# Supplementary Note: Sequential Substitutions in a Nanobody Against an N-Acetyltransferase

The binder covered a largely oily surface of the target, an N-acetyltransferase. A methionine-rich helix supplied much of this surface, neighboring strands and loops added to it, and arginine and histidine side chains brought positive or polar character. All structures and outcomes described here were computed by models; none was measured in an experiment.

Target, N-acetyltransferase: MRQIIYNDSERMKCWAAEHYHDAAVDDDSHTLGLEVDNKLICVVLYNGFTRHACSMHIVTDGLKRWADKRFLTAAFAYPFIQLGLNRVTAFVPASNTAALMLDMRLGFQPEGRMIEALEDDDLIVLGMLRRHCKWIDERYRHGR

Starting nanobody (VHH): EVQLVESGGGLVQAGGSLRLSCVASGITIKNDLMAWYRQPPGNERDWVATIIKDSTYYADSVKGRFTVSRDNAKNTLYLQMNSLEPEDTATYYCWDLKSNIWGQGTLVTVSS

Predicted starting complex, target first:
Amino acid sequence: MRQIIYNDSERMKCWAAEHYHDAAVDDDSHTLGLEVDNKLICVVLYNGFTRHACSMHIVTDGLKRWADKRFLTAAFAYPFIQLGLNRVTAFVPASNTAALMLDMRLGFQPEGRMIEALEDDDLIVLGMLRRHCKWIDERYRHGR
Amino acid sequence: EVQLVESGGGLVQAGGSLRLSCVASGITIKNDLMAWYRQPPGNERDWVATIIKDSTYYADSVKGRFTVSRDNAKNTLYLQMNSLEPEDTATYYCWDLKSNIWGQGTLVTVSS
Repeated sequence: MRQIIYNDSERMKCWAAEHYHDAAVDDDSHTLGLEVDNKLICVVLYNGFTRHACSMHIVTDGLKRWADKRFLTAAFAYPFIQLGLNRVTAFVPASNTAALMLDMRLGFQPEGRMIEALEDDDLIVLGMLRRHCKWIDERYRHGR
Repeated sequence: EVQLVESGGGLVQAGGSLRLSCVASGITIKNDLMAWYRQPPGNERDWVATIIKDSTYYADSVKGRFTVSRDNAKNTLYLQMNSLEPEDTATYYCWDLKSNIWGQGTLVTVSS
């Protein structure tokens, strides 16, 4: 049974930190979780908030079963509809081609490369604009 | 200096085919992660296809109609576009991960 977890932020943050040592977890991160049969399989972290944007970080158990339309709709509705943001940003190590592919399939666009932003790697900056997000209803994509 | 130059765009009727090329100079693209994006008139750029080494990946809207490929001897990335629809009208750009460089784009217009 798939269940979206809109609260329980401390448990979500702990799970994310256990599953990805480079996860950008801080005290002010907002969270969305996905459980299957009462076990977490994915956590989305939102942080780096400005008036119009945030960073979005997806942490999984390594399996592909997290990425259904219902969960993805919820994950993008939160920043774009509930918070009314115009943009979400993803940061992906240049060597992590699987994560880059995932973000491209989700609708993120490469925008920059931060040289030596990690110990032995660069960080790719990708963005998604609300007006371009395919996971939310078309009526919410437009605005100022 | 590193350059990517797209070509092969043009006007084509719905149902037709085009092959786009992206010629790289100043770098060797063998095994690089490279992608095609497209920008419809008045809209943002959409992801179309990616090639990583020998693996290829496609957006749902083009899967089965478009094929991305690479010719290492010619240092060129290709996009074969079949069964074109008016919704495929856009400027097509190639992008290379290693250099973080975009091409100038080539315009594809699909008329009904």

Residues are numbered sequentially along each chain, not by an antibody scheme. In the starting design, Leu33 of CDR1 packed on target Thr97, while Thr50, Ile52 and Tyr57 of CDR2 met target Met101. In CDR3, Trp95 lay against target Met104 and Pro110, Leu97 reached Leu100 and Ile124, and Asn100 touched Gly112 and Arg113. The framework contributed too: Trp47 packed on Met101, Met104 and Arg105, Tyr37 bonded to the backbone of Phe108, Glu44 formed a salt bridge with Arg131, and Asp46 hydrogen-bonded to His132. Each variant below was compared with the incumbent, the best design up to that point.

## 1. T50V/L97D

This variant changed Thr50 in CDR2 to valine and Leu97 in CDR3 to aspartate. It was predicted to bind far more weakly, and the incumbent stayed. Thr50 had packed on target Met101. Leu97 had packed on Leu100 and Ile124, and its backbone had hydrogen-bonded to Arg113. The model gave no trustworthy placement for the variant, so its new contacts are unknown. A charged aspartate probably suited the oily Leu100 and Ile124 poorly, but the valine was not tested separately.

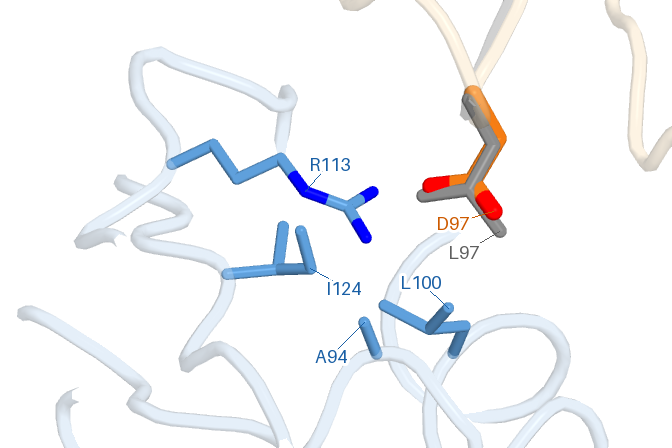
L97D in close-up, laid onto the earlier design's pose, with the old side chain in gray, the new one in orange and target residues Ala94, Leu100, Arg113 and Ile124 in blue. Only one of the repeated predictions is pictured each time, with dashes for its possible hydrogen bonds; some don't hold up in repeat predictions, and the text doesn't count them.

## 2. L97F

Here Leu97 alone became phenylalanine. The substitution was predicted to be severely harmful and was not kept. The original leucine had filled a place beside target Leu100 and Ile124, but no reliable arrangement emerged for its replacement. Since phenylalanine is also oily, its larger size is the likelier problem.

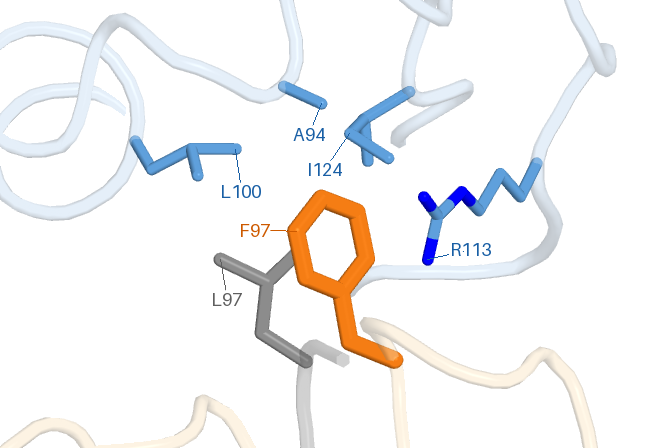
L97F in close-up, with target residues Ala94, Leu100, Arg113 and Ile124.

## 3. L97F/N100Q

The same phenylalanine was now joined by a change of Asn100, also in CDR3, to glutamine. Together they were predicted to diminish binding greatly, leaving the incumbent in place. Asn100 had packed on target Gly112 and Arg113. The interface of the variant could not be modelled with confidence. L97F had fared just as poorly alone, so this result says little about glutamine at position 100.

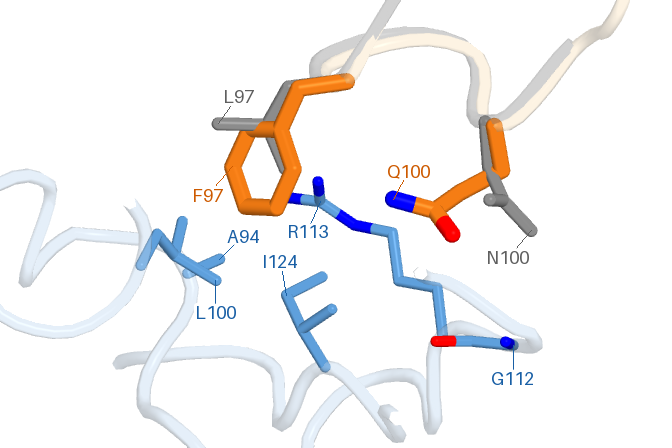
L97F/N100Q in close-up, laid onto the earlier design's pose, with target residues Ala94, Leu100, Gly112, Arg113 and Ile124.

## 4. Y57W

Tyr57, in CDR2, was replaced by tryptophan. The variant was predicted to bind more weakly, and the substitution was dropped. Tyrosine had packed on target Met101; where tryptophan would sit remained uncertain. Its greater bulk may have been hard to accommodate there.

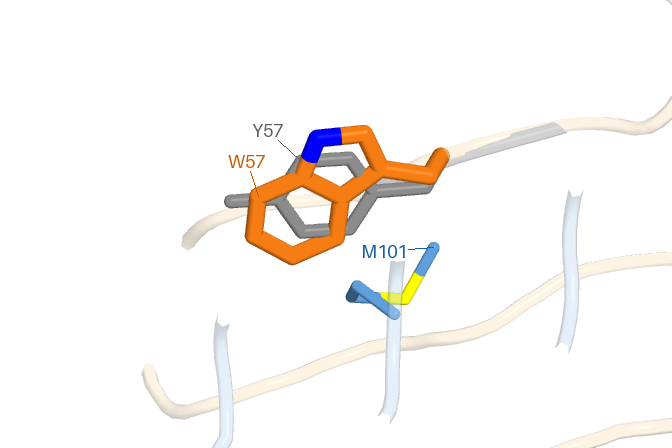
Y57W in close-up, laid onto the earlier design's pose, with target residue Met101.

## 5. K53F/S99N

Lys53 in CDR2 became phenylalanine, and Ser99 in CDR3 became asparagine. The pair was predicted to destabilize the complex strongly, so neither change was carried forward. Neither original residue had held a steady contact with the target, and the variant's pose was not dependable. The contacts therefore do not explain the loss or show which substitution caused it.

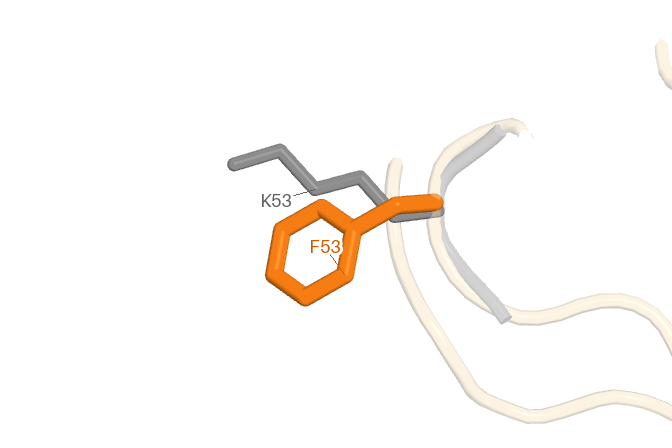
K53F in close-up, laid onto the earlier design's pose, with no target residue close enough to be drawn.

## 6. L33F/Y57S

Leu33 in CDR1 became phenylalanine, and Tyr57 in CDR2 became serine. The variant was predicted to bind more tightly and became the incumbent. Leu33 had packed only on target Thr97, whereas Phe33 also reached Leu100, Met101 and Met104. Ser57 still packed on Met101 and added a hydrogen bond to Arg105. Ala35 gained contact with Met104, although Trp47 and Thr50 lost theirs with Met101. The larger aromatic ring probably suited this oily helix, but the two substitutions were not separated.

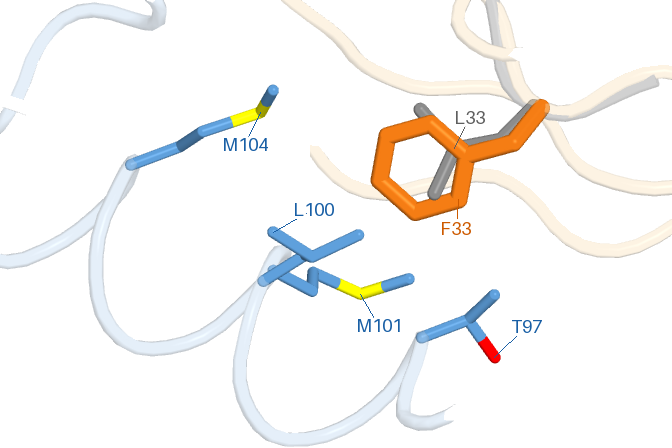
L33F in close-up, with target residues Thr97, Leu100, Met101 and Met104.

## 7. T50E

Thr50, in CDR2, was changed to glutamate. This was predicted to be very harmful, and the incumbent was retained. Thr50 had made only slight contact with target Met101 and Met104, and no trusted pose showed what glutamate did instead. A negative charge was probably a poor match for these oily methionines.

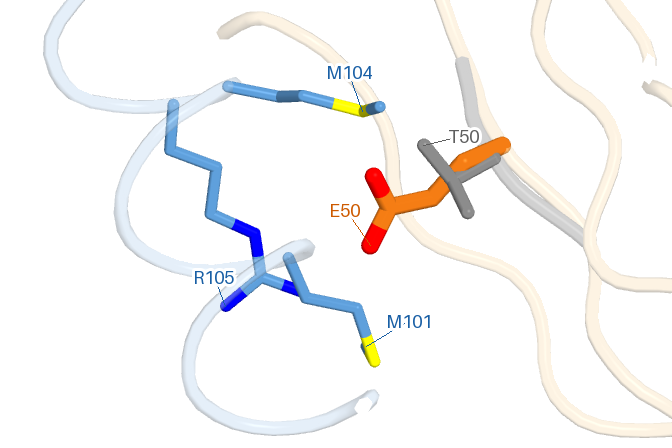
T50E in close-up, with target residues Met101, Met104 and Arg105.

## 8. S57Y/N100P

Ser57 returned to tyrosine, and Asn100 in CDR3 became proline. The combination was predicted to boost binding and was adopted as the new incumbent, with Phe33 retained. Tyr57 packed on target Met101 but gave up serine's hydrogen bond to Arg105. Pro100 kept the packing on Arg113 and lost that on Gly112. Elsewhere, Trp47 and Thr50 regained Met101 and Glu44 gained Leu129, while Ile52 lost its packing on Thr97. The renewed contact with Met101 may have helped, though neither substitution can be credited alone.

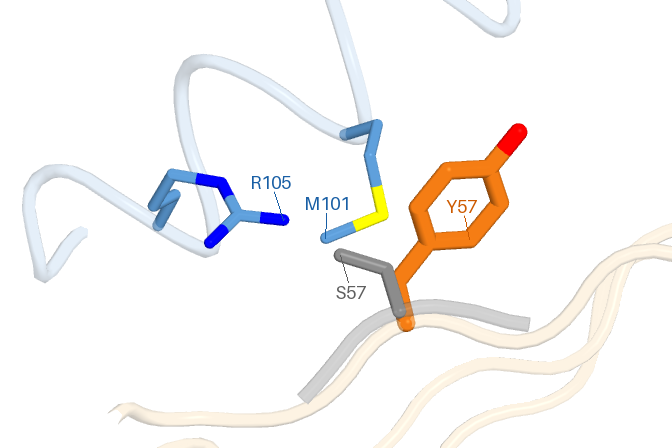
S57Y in close-up, with target residues Met101 and Arg105.

## 9. Y57N

Tyr57 was changed to asparagine. The substitution was predicted to be harmless, with binding about the same, and the incumbent kept its tyrosine. Asparagine still packed on target Met101. Ile52 also gained packing on Thr97, and Trp95 on Leu100, without a predicted benefit. An aromatic ring thus seemed unnecessary at position 57.

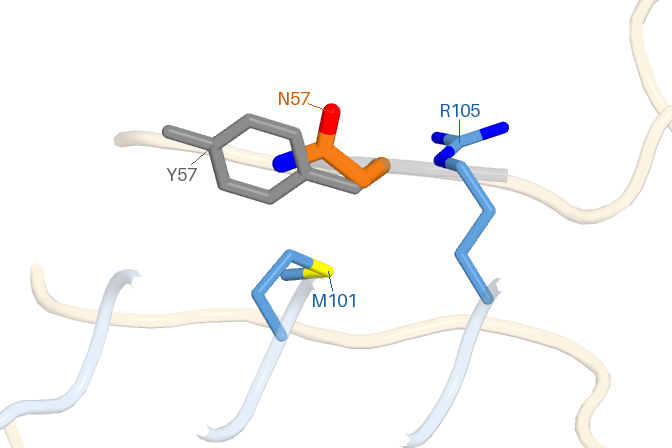
Y57N in close-up, with target residues Met101 and Arg105.

## 10. F33S/K98Y

Phe33 in CDR1 became serine, and Lys98 in CDR3 became tyrosine. The variant was predicted to bind more weakly and was not carried forward. Phe33 had packed on target Thr97, Leu100 and Met104; Ser33 only grazed Thr97 and Leu100. Tyr98 did pack on Arg113, which Lys98 had scarcely met, but Leu97 lost both its packing on Leu100 and its backbone hydrogen bond to Arg113. Small, polar serine was probably a weak substitute for phenylalanine on this surface, although the tyrosine may have contributed to the decline.

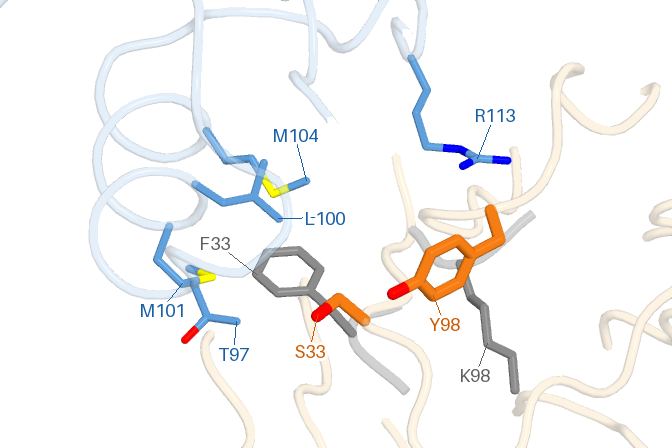
F33S/K98Y in close-up, with target residues Thr97, Leu100, Met101, Met104 and Arg113.

## 11. I52L/W95F

Ile52 in CDR2 became leucine, and Trp95 in CDR3 became phenylalanine. Together they were predicted to diminish binding greatly, and the incumbent stood. Leu52 packed on target Thr97, which Ile52 had only grazed. Phe95 held on to Pro110 but lost Met104, a loss that fits its smaller ring. Phe33 also lost Thr97, and Tyr37 lost Met104 and its hydrogen bond to the backbone of Phe108. The two substitutions cannot be told apart here.

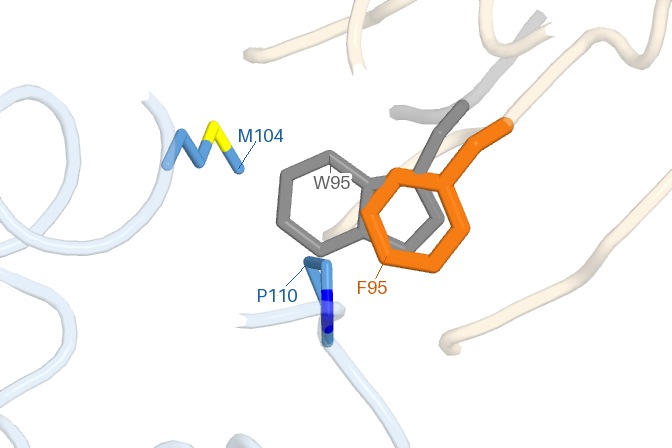
W95F in close-up, with target residues Met104 and Pro110.

## 12. I52D

Ile52 alone was changed to aspartate. The variant was predicted to bind more tightly and became the incumbent. Where isoleucine had made only slight contact with target Thr97, aspartate formed a hydrogen bond to it. Trp95 also gained packing on Leu100. A polar partner for the polar threonine is the likely advantage, and no other substitution shared the credit.

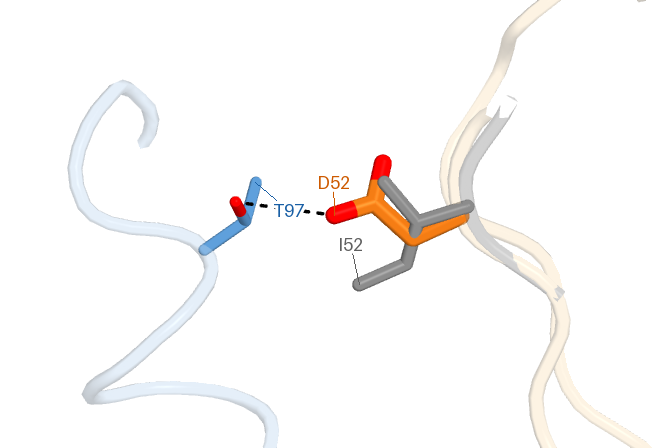
I52D in close-up, with target residue Thr97.

## 13. F33I/P100N

Phe33 became isoleucine, and Pro100 returned to asparagine. The pair was predicted to destabilize the complex greatly and was set aside. Phe33 had packed on target Thr97, Leu100, Met101 and Met104, but Ile33 made only light contact with Thr97 and Leu100. Asn100 exchanged packing on Arg113 for faint contact with Glu111 and Gly112. The hydrogen bond from Asp46 to His132 also disappeared. Isoleucine's smaller, non-aromatic side chain may have covered the helix less well, but the effect of each change remains unknown.

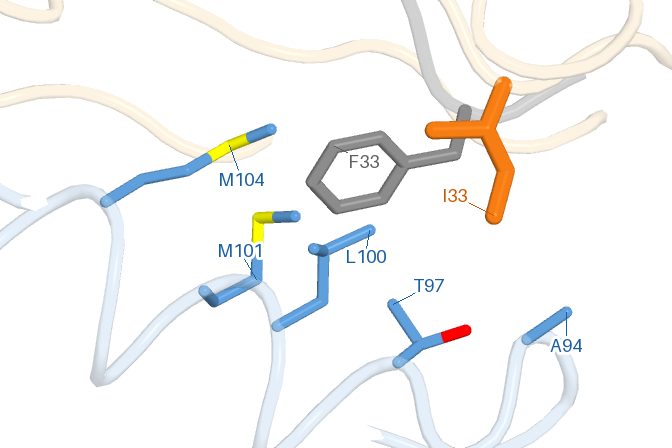
F33I in close-up, with target residues Ala94, Thr97, Leu100, Met101 and Met104.

## 14. F33L/W95T

Phe33 returned to leucine, and Trp95 became threonine. This variant was predicted to bind far more weakly, so the incumbent remained. Leu33 only skimmed target Thr97 and Leu100. Thr95 kept no steady contact, whereas Trp95 had packed on Leu100, Met104 and Pro110. Leu97 shifted its packing to include Met104 and Pro110 but lost its backbone hydrogen bond to Arg113; the backbone of Lys98 formed one instead. Replacing two large aromatic side chains with smaller ones probably left the oily surface less covered, with the share of each unresolved.

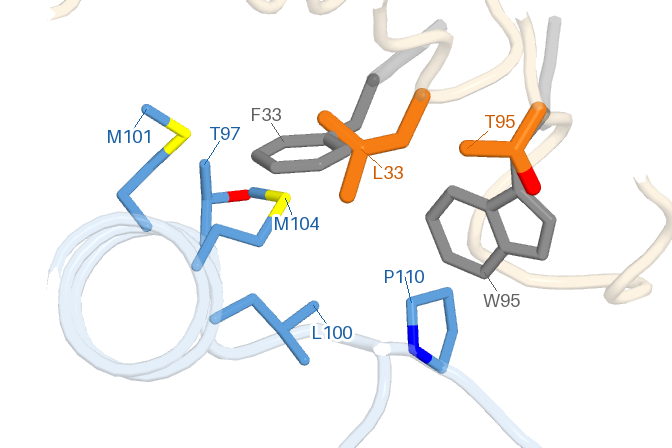
F33L/W95T in close-up, with target residues Thr97, Leu100, Met101, Met104 and Pro110.

## 15. D52A/Y57V

Asp52 became alanine, and Tyr57 became valine, both in CDR2. The variant was predicted to be harmful, and neither substitution was kept. Alanine lost the hydrogen bond to target Thr97 and only brushed Met101, while Val57 still packed on Met101. Trp47 lost its packing on Met101, and Trp95 lost Leu100. Alanine's lack of a polar side-chain group is a plausible cause, though valine may have shared in it.

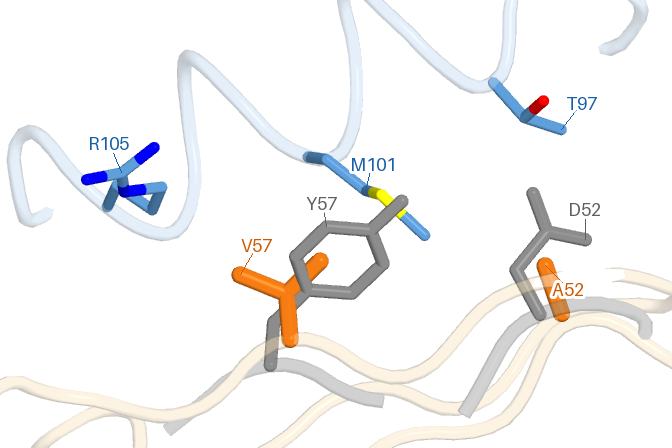
D52A/Y57V in close-up, with target residues Thr97, Met101 and Arg105.

## Final design

The last incumbent was the overall best. It differed from the starting nanobody by L33F/I52D/N100P and was predicted to bind far more tightly, with a confidently modelled interface.

Final nanobody: EVQLVESGGGLVQAGGSLRLSCVASGITIKNDFMAWYRQPPGNERDWVATIDKDSTYYADSVKGRFTVSRDNAKNTLYLQMNSLEPEDTATYYCWDLKSPIWGQGTLVTVSS

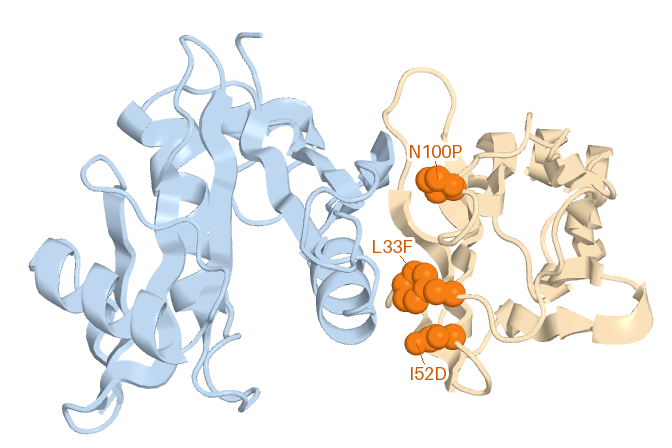
The whole final complex, with the target in pale blue, the binder in pale orange and the side chains that differ from the start as orange spheres.

## What this target wants from a binder

The predictions favored a large aromatic side chain at binder position 33, where phenylalanine covered target Thr97, Leu100, Met101 and Met104. Serine, isoleucine and leucine all reached less of the helix, but every test at this position included another substitution. Tryptophan at position 95 also appeared valuable against Leu100, Met104 and Pro110, with the same reservation.

Position 97 favored leucine beside Leu100 and Ile124. Phenylalanine was strongly unfavorable even alone, and aspartate fared badly alongside another change. At position 52, aspartate was favored for its hydrogen bond to Thr97, the clearest single gain. Position 50 favored the uncharged threonine over glutamate near the methionines.

Position 57 was more forgiving: tyrosine and asparagine were predicted to perform alike, and serine appeared in an improved variant, but tryptophan was best avoided. Proline at position 100 belonged to the best design, though its own effect was never isolated. Positions 53 and 99 seemed best left alone, for reasons the contacts do not reveal.

In the framework, Tyr37, Glu44, Asp46 and Trp47 were never varied. Their modelled contacts, including the salt bridge from Glu44 to Arg131 and the hydrogen bond from Asp46 to His132, favor keeping them. Overall, the predictions favored broad aromatic cover over the methionine-rich helix, a fitted leucine beside Leu100 and Ile124, and polar or charged groups only where the target offers a matching partner.